Biochemist: The target is a bacterial protein containing a PLD phosphodiesterase domain, and the binder is a 68-residue minibinder.

Target sequence: MKLEFPIITTPVKDDFLTKFQQLVDSDFKELILIAPFVDGQLIQNLMLRFPLSERKLTIVTRYGDLYKKQKKNLNIAVKRLTKMARKDPTLSQRVIWYVNKRVHAKVFIVNWESVLFGSQNLTYSALKENYELGAYFEDLAQYKSDLETFVKAVISGSTQTLFPT

Starting binder: DEEEDEEEVREAMRELLELLIELFKSGKIKNIFALMFFLMQIPDSKDAEVTKEAVEELIEIARRIMES

A model of the two together, with the target as the first chain:
Amino acid sequence: MKLEFPIITTPVKDDFLTKFQQLVDSDFKELILIAPFVDGQLIQNLMLRFPLSERKLTIVTRYGDLYKKQKKNLNIAVKRLTKMARKDPTLSQRVIWYVNKRVHAKVFIVNWESVLFGSQNLTYSALKENYELGAYFEDLAQYKSDLETFVKAVISGSTQTLFPT
Amino acid sequence: DEEEDEEEVREAMRELLELLIELFKSGKIKNIFALMFFLMQIPDSKDAEVTKEAVEELIEIARRIMES
Repeated sequence: MKLEFPIITTPVKDDFLTKFQQLVDSDFKELILIAPFVDGQLIQNLMLRFPLSERKLTIVTRYGDLYKKQKKNLNIAVKRLTKMARKDPTLSQRVIWYVNKRVHAKVFIVNWESVLFGSQNLTYSALKENYELGAYFEDLAQYKSDLETFVKAVISGSTQTLFPT
Repeated sequence: DEEEDEEEVREAMRELLELLIELFKSGKIKNIFALMFFLMQIPDSKDAEVTKEAVEELIEIARRIMES
């Protein structure tokens, strides 16, 4: 078991952003993003840097209790995914964005090999402004079964998808 | 003093994390979800005092588990 500690974000230190950037800049094949709140701009930026032809992306968020501006930004991200799917029909089989109205966890899984989790949503405030505490596990072998069960439960509790539509 | 407040929060967060690691190594916290549950209790806040108070409450809980 490899455990990288601590990931502490304050208004002047962006350890979560740095770790998240390292993860998305890697040669990953599968990314699972679970958080109550995400900024649509961060998802759009991920899509621009993320060649999806062979990669899988699962997103689980809330939707119905978002700020008007935040919901608008999510809708723009979904529109971009839809436009990309017109150019690459396989995208609808590899990218799924679920809505779970009760999700509380903040869990980001890479290749089912590592997980970043903690207090942080995938939002501008969590990356730049808030005090956040997180942990990063690099070798999930002994926890993978439990995390798979957890992810299945979160997905099974979803009420709709934002993508594919 | 904002620098002093930030350092106080950072020190409290470091203390909490050290306790959680020790609970995990000792087997008193056996699964990853207990760690996730602790960390989820930290509020969505940029306020140092709000954050420090929440972290100190979590430290107290962790210490009780360690001593049980």

What is the site like?

Structural biologist: It is a largely hydrophobic stretch of strands, including target Phe117, Tyr131, Leu133 and Phe137, bordered by loops and helices. The structures and binding effects, however plausible, are predictions rather than measurements.

Biochemist: The first mutant changes binder Arg10 to Met, Leu16 to Ser, Ile21 to Thr and Ile32 to Arg. Arg10 grazes the target; the others touch its Leu133, Phe5, and Phe117 and Phe137, respectively. Is this an upgrade?

Structural biologist: No, a large predicted downgrade, with no reliable binding pose. Making three hydrophobic contacts polar or charged probably suits this oily surface poorly.

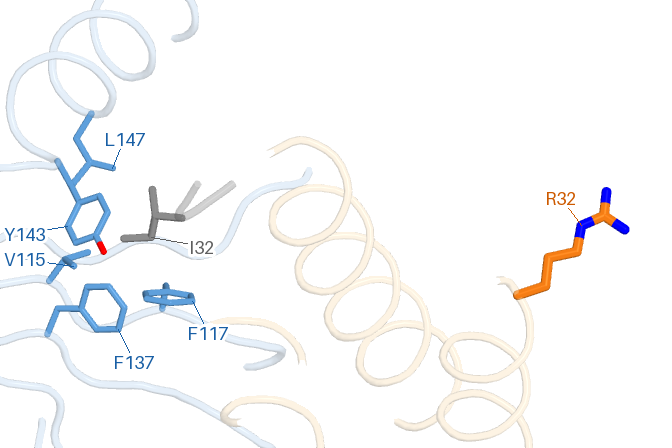
Ile32 to Arg, overlaid on the earlier pose near target Phe117 and Phe137, with the old side chain gray, the new orange and target residues blue. In every panel, a dashed line is a polar contact in that particular model; the description keeps to bonds found in a majority of the models.

Biochemist: Next, Leu16 to Gly, Ile21 to Ser and Ala48 to Phe, which start against target Leu133, Phe5 and Tyr131. Does that improve, impair or maintain binding?

Structural biologist: It likely impairs it severely, and no convincing complex forms. Two hydrophobic side chains disappear, and glycine may loosen the binder's first helix.

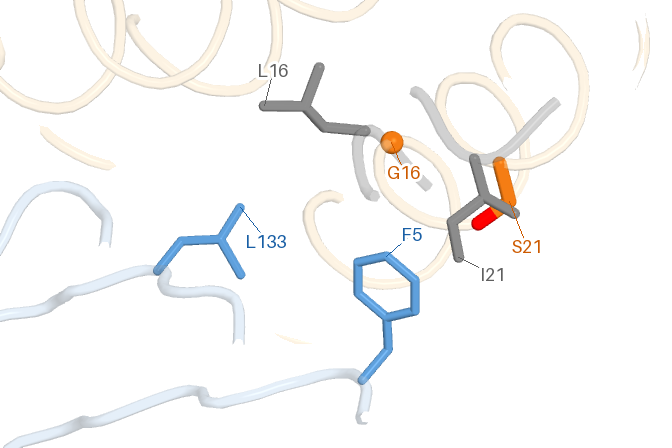
Ile21 to Ser and Leu16 to Gly, overlaid near target Phe5 and Leu133.

Biochemist: Take Phe24 to Val, Ile32 to Val and Leu39 to Trp. Phe24 and Ile32 share target Phe137, while Leu39 covers target Phe117, Gly118, Leu133 and Gly134. Does affinity go up or down?

Structural biologist: Far down, in the prediction, with no dependable pose. Tryptophan may be too bulky over those glycines, while the valines have less reach.

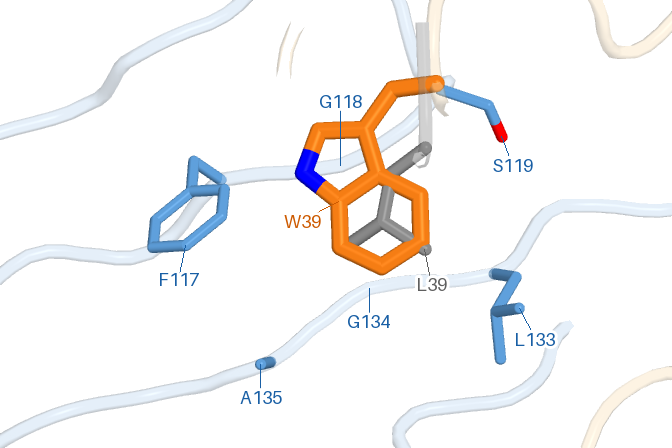
Leu39 to Trp beside target Phe117, Gly118 and Gly134.

Biochemist: Now Arg10 to Glu, Met13 to Phe and Asp44 to Ser. Arg10 skims target Lys13, Met13 touches target Ile8 and Tyr131 through Leu133, and Asp44 hydrogen-bonds to target Asn130 near Glu132. Is binding kept, gained or lost?

Structural biologist: Likely gained, and this becomes the working design. Glu10 forms a salt bridge with target Lys13, Phe13 keeps methionine's partners, and Ser44 hydrogen-bonds to target Glu132 and the Ser119 backbone. Charge relief and aromatic packing could both contribute.

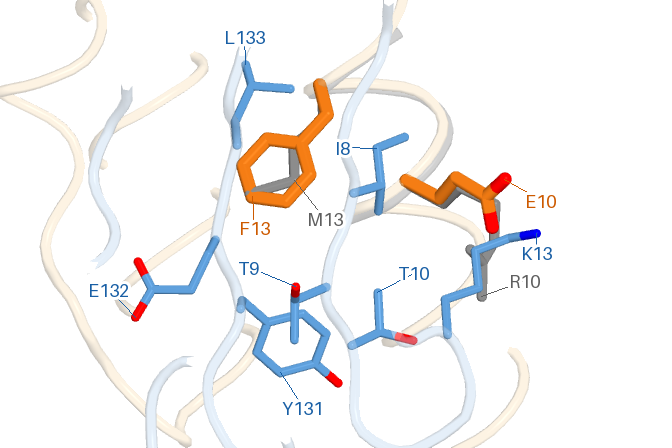
Met13 to Phe and Arg10 to Glu beside target Ile8, Lys13 and Tyr131.

Biochemist: Then Phe13 to Val, Phe24 to Met, Ile42 to Glu and Ser45 to Ala. Phe13 and Ile42 share target Leu133, Phe24 meets target Met1 and Tyr143, and Ser45 pairs backbones with target Tyr131. An upgrade?

Structural biologist: No, a steep computed downgrade, without a credible pose. A smaller side chain and a new charge may spoil packing around target Leu133.

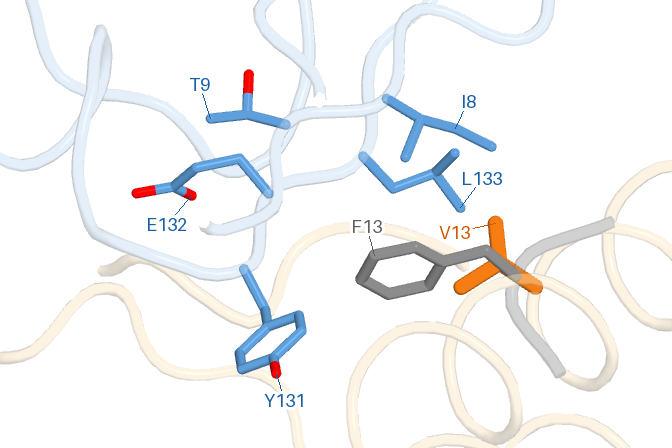
Phe13 to Val, overlaid near target Ile8, Tyr131 and Leu133.

Biochemist: Estimate the effect of Glu10 to Arg, Met36 to Ser, Met40 to Ile and Lys46 to Arg. Glu10 and Lys46 pair with target Lys13 and Glu129; Met36 touches target Val107 and Phe117, and Met40 its His104 and Ala105.

Structural biologist: They likely impair binding. Arg46 keeps its salt bridge, but Arg10 puts positive charge beside target Lys13, and polar Ser36 sits against target Phe117. Either mismatch could matter.

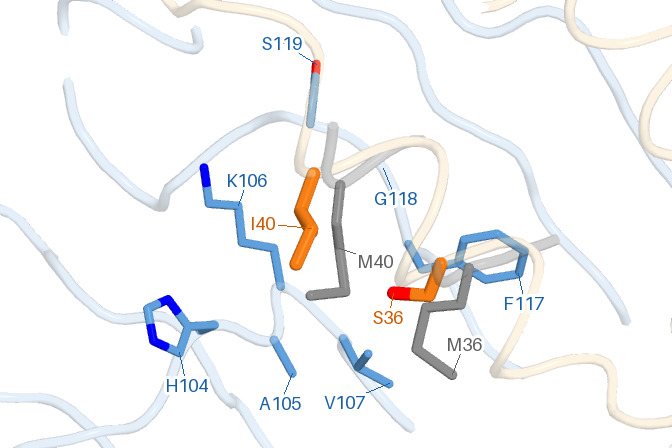
Met40 to Ile and Met36 to Ser beside target His104, Val107 and Phe117.

Biochemist: Which way do Glu10 to Arg, Pro43 to Ile and Asp47 to Gln push affinity? Glu10 pairs with target Lys13; the other two only brush target Tyr131.

Structural biologist: Sharply down, as modelled, with no settled pose. The starting binder accommodates Arg10, so I suspect the loop changes contribute, perhaps through losing proline's rigidity.

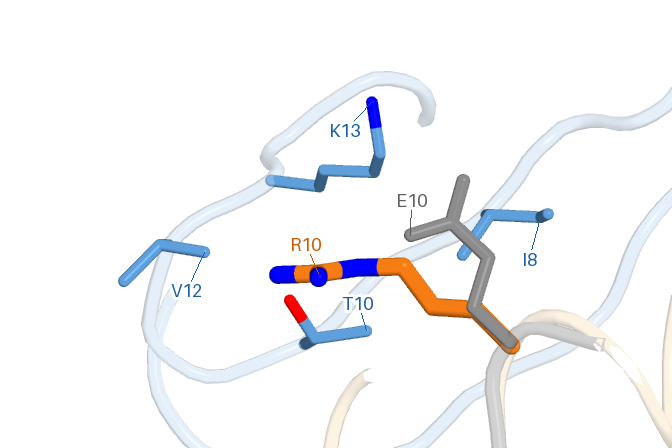
Glu10 to Arg, overlaid near target Ile8 and Lys13.

Biochemist: Consider Glu6 to Tyr, Ile21 to Val and Ile32 to Leu. Glu6 hydrogen-bonds to target Thr10 and Val12, Ile21 touches target Leu3, and Ile32 its Phe117 and Phe137. Keep, gain or lose?

Structural biologist: Likely to keep binding, so the working design stays. Tyr6 lies against target Pro11, Val12 and Tyr131, Val21 meets target Phe5, and Leu32 adds target Tyr143. New packing may offset the lost hydrogen bonds.

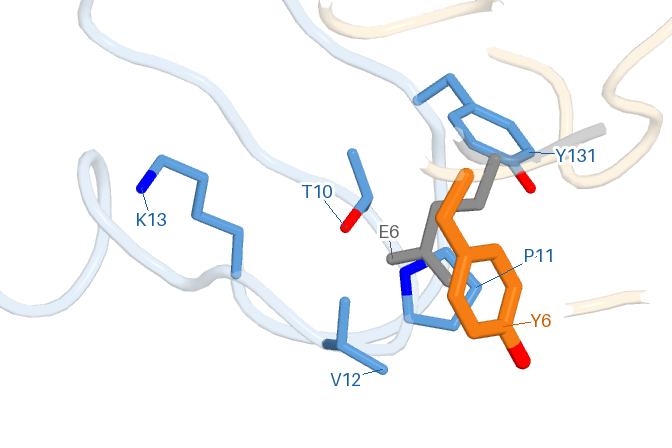
Glu6 to Tyr beside target Pro11, Val12 and Tyr131.

Biochemist: Are Arg14 to Leu, Phe24 to Val and Leu39 to Phe an upgrade? Arg14 touches target Pro6 and Ile8, Phe24 its Met1 and Tyr143, and Leu39 the glycine patch.

Structural biologist: No, a predicted downgrade. Leu14 keeps those partners and Phe39 adds target Ala135, but Val24 makes no lasting contact. Losing that ring may cost binding, as might crowding at 39.

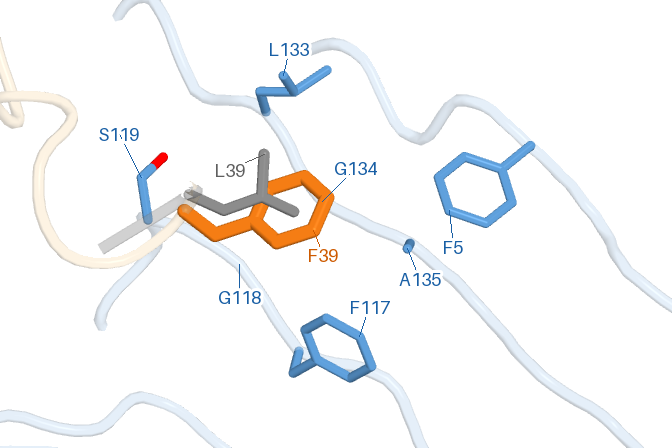
Leu39 to Phe beside target Phe117, Leu133 and Ala135.

Biochemist: Estimate Glu6 to Asp, Leu35 to Met, Met40 to Ala and Ser45 to Thr. Their present target partners include Thr10, Phe117, His104 and Tyr131, respectively.

Structural biologist: Binding is likely maintained, and nothing carries forward. Asp6 hydrogen-bonds to target Tyr131, while Met35 and Thr45 preserve their contacts. Ala40 hardly reaches the target and binder Ser44 loses its hydrogen bonds, suggesting neither interaction is essential.

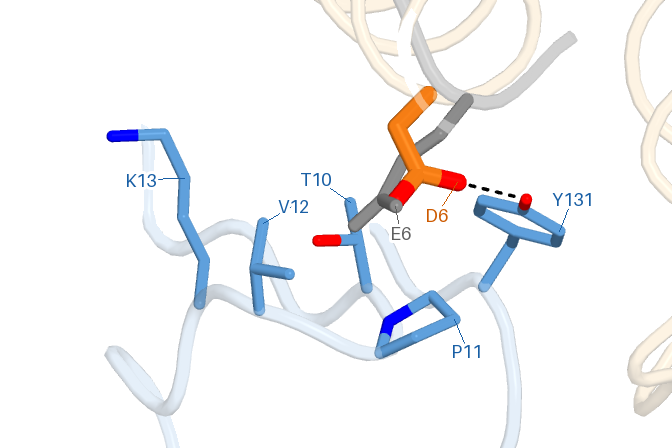
Glu6 to Asp beside target Thr10 and Tyr131.

Biochemist: Next come Glu6 to Asn, Phe33 to Leu, Leu35 to Met and Met36 to Ala. Glu6 bonds to target Thr10 and Val12, Phe33 touches target Asp146, Leu147 and Phe150, and the other two share target Phe117. Up or down?

Structural biologist: Predicted affinity goes up, making this the working design. Asn6 hydrogen-bonds to target Tyr131, Leu33 trades target Asp146 for Val107, and Met35 and Ala36 stay on Phe117. Binder Phe37 now reaches target Phe150. Smaller side chains may let the second helix seat better, though no change is isolated.

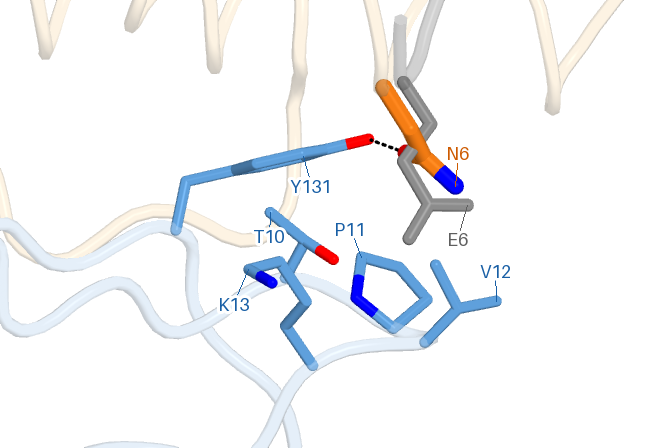
Glu6 to Asn beside target Pro11 and Tyr131.

Biochemist: With Leu17 to Met, Ile32 to Pro and Ala48 to Pro, is binding kept, gained or lost? Leu17 touches target Phe5, Pro6, Leu133 and Ala135, Ile32 its Phe137 and Leu140, and Ala48 its Tyr131.

Structural biologist: Likely kept, leaving the working design unchanged. Met17 drops target Leu133, Pro32 adds target Tyr143, and Pro48 holds its contact. Both prolines sit near helix starts, which probably explains the tolerance.

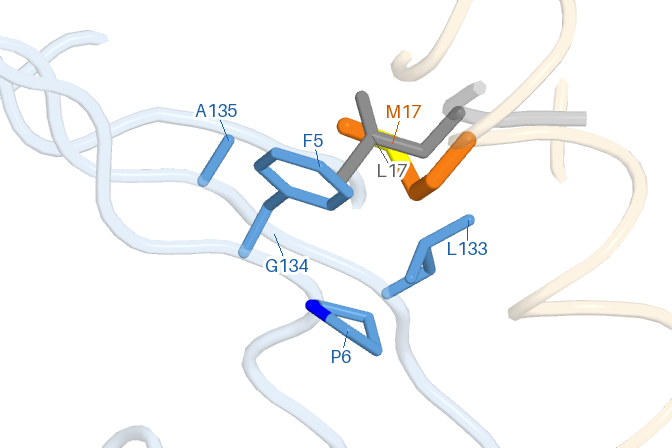
Leu17 to Met beside target Phe5, Pro6 and Ala135.

Biochemist: Is Arg14 to Glu with Leu16 to Arg and Phe37 to Tyr an upgrade? Arg14 rests on target Pro6 and Ile8 near Lys13, Leu16 grazes target Leu133, and Phe37 meets target Phe150.

Structural biologist: No, a major predicted downgrade, with no trustworthy pose. Glu14 should ease repulsion, so the contacts offer little explanation. Arg16 might disturb the binder's own packing.

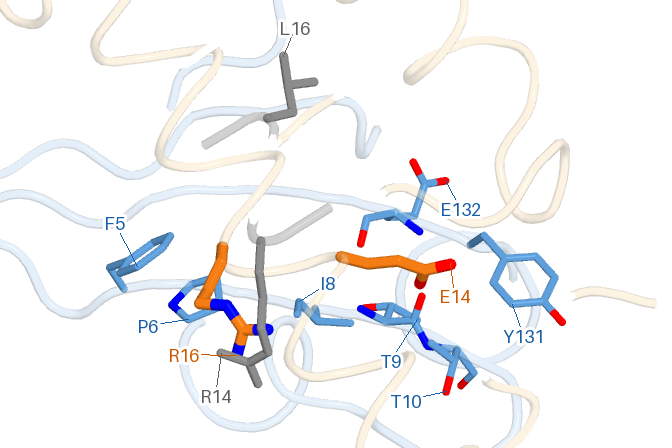
Arg14 to Glu and Leu16 to Arg, overlaid near target Pro6 and Ile8.

Biochemist: Estimate Glu18 to Asp, Phe24 to Asn, Leu39 to Ile and Pro43 to Thr. Glu18 touches target Phe5, Phe24 its Met1 and Tyr143, and Leu39 the glycine patch; Pro43 skims target Tyr131.

Structural biologist: They likely impair binding greatly. Asp18 and Asn24 lose steady contact, Ile39 loses target Gly134, and Thr43 remains marginal. Thinner packing in several places is the probable cause.

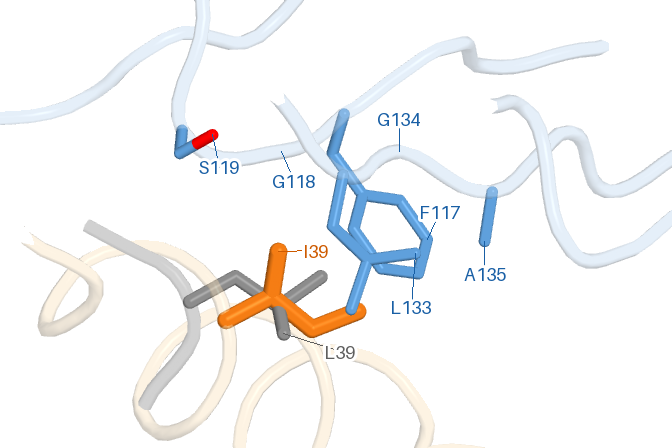
Leu39 to Ile beside target Gly118, Leu133 and Gly134.

Biochemist: Where does affinity go with Glu10 to Ile, Ile32 to Leu, Leu33 to Trp and Leu39 to Thr? Their target partners include Lys13, Phe137, Phe150 and the glycine patch, respectively.

Structural biologist: Far down, by prediction. Leu32 and Trp33 keep the same neighbors, but Ile10 loses target Lys13 and Thr39 touches only target Gly118. A short polar side chain probably covers that patch poorly.

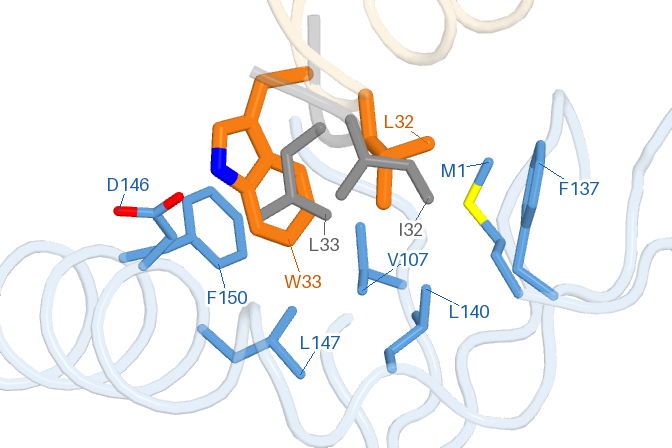
Leu33 to Trp and Ile32 to Leu beside target Phe137, Leu147 and Phe150.

Biochemist: Now Glu18 to Arg, Ile32 to Leu, Ala36 to Phe and Pro43 to Ile. The first three touch target Phe5, Phe137 and Phe117; Pro43 brushes target Tyr131. Keep, gain or lose?

Structural biologist: Likely a heavy loss, with no clear pose. Phe36 may crowd the interface, and replacing the proline may unsettle the loop.

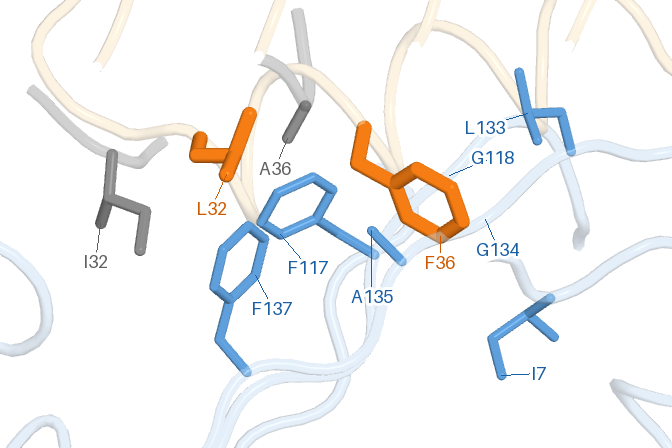
Ala36 to Phe and Ile32 to Leu, overlaid near target Phe117 and Phe137.

Biochemist: Are Phe24 to Tyr, Leu39 to Asp and Asp47 to Ala an upgrade? Phe24 meets target Met1 and Tyr143, Leu39 covers the glycine patch, and Asp47 scarcely reaches target Tyr131.

Structural biologist: No, a large computed downgrade, and the binder cannot be placed reliably. Burying aspartate between target Phe117 and Leu133 would probably be costly.

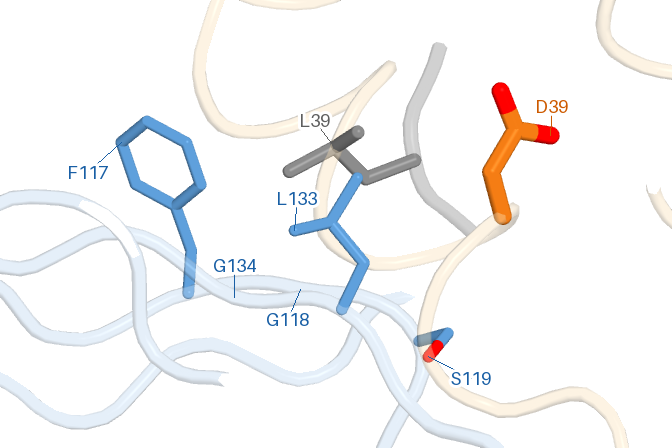
Leu39 to Asp, overlaid near target Phe117 and Leu133.

Biochemist: Estimate Asn31 to His, Ala36 to Gly, Ser45 to Met and Asp47 to Ile. Asn31 and Asp47 graze target Asp146 and Tyr131, Ala36 touches target Phe117, and Ser45 pairs backbones with Tyr131.

Structural biologist: They likely impair binding badly, leaving the pose uncertain. Glycine may weaken the helix, and the new hydrophobic residues may reshape the loop.

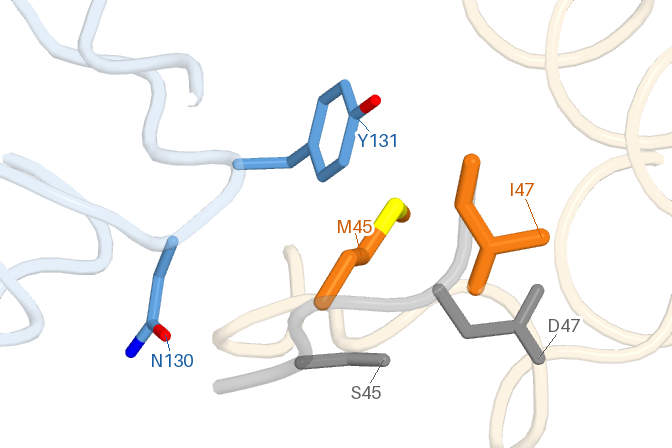
Ser45 to Met and Asp47 to Ile beside target Asn130 and Tyr131.

Biochemist: Take Ile32 to Tyr, Ala36 to Met, Ser45 to Ile and Lys46 to Leu, whose target partners include Phe137, Phe117, Tyr131 and Glu129, respectively. Up or down?

Structural biologist: Expected affinity falls steeply, with no convincing pose. Earlier designs accommodate Met36, so the lost salt bridge, a distorted loop or bulk at 32 seem likelier causes.

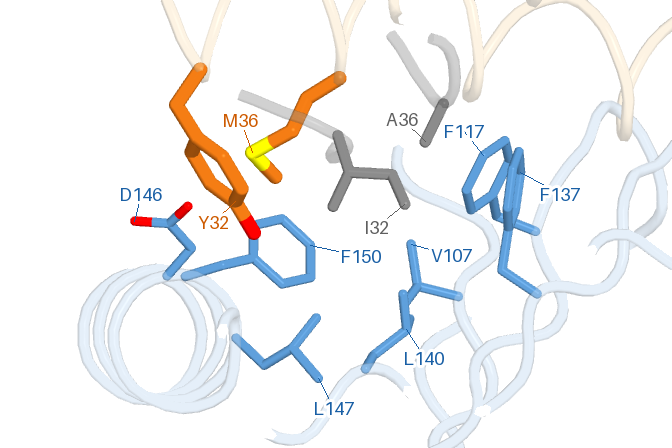
Ile32 to Tyr and Ala36 to Met, overlaid near target Val107, Phe117 and Phe137.

Biochemist: Which design is best overall?

Structural biologist: The working design, predicted to bind far better than the start. It carries Glu6 to Asn, Arg10 to Glu, Met13 to Phe, Phe33 to Leu, Leu35 to Met, Met36 to Ala and Asp44 to Ser.

Final binder: DEEEDNEEVEEAFRELLELLIELFKSGKIKNILAMAFFLMQIPSSKDAEVTKEAVEELIEIARRIMES

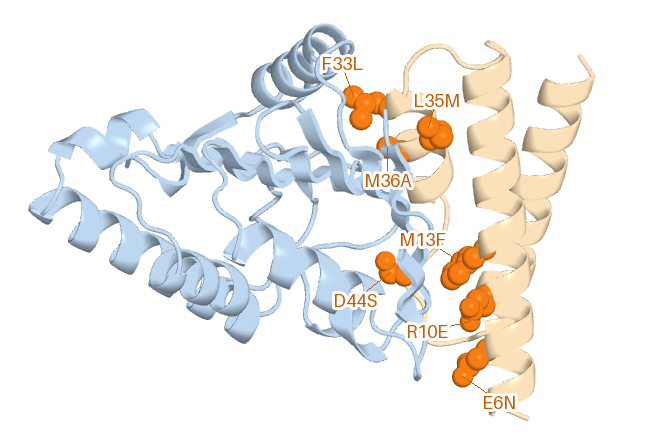
The final complex, with the target pale blue, the binder pale orange and changed side chains as orange spheres.

Biochemist: What does this target want from a binder?

Structural biologist: The predictions favor a closely fitted hydrophobic face. Binder Phe13, Leu17, Ile21 and Phe24 cover the target's N-terminal segment and neighboring residues, while positions 32 to 37 meet target Phe117, Phe137 and Phe150, with alanine sufficient at 36. Binder Leu39 fits over target Gly118 and Gly134. Every mutant replacing Leu39 or Phe24 fares worse, though always alongside other changes.

At the rim, they favor binder Glu10 near target Lys13, neutral Ser44 near target Glu132, Lys46 paired with target Glu129, and hydrogen bonds from Asn6 and the Ser45 backbone to target Tyr131. Binder positions 6 and 32 tolerate some variety. The predictions argue against charges in the hydrophobic face, glycine in the helices, large hydrophobic residues at 45, and replacing Pro43.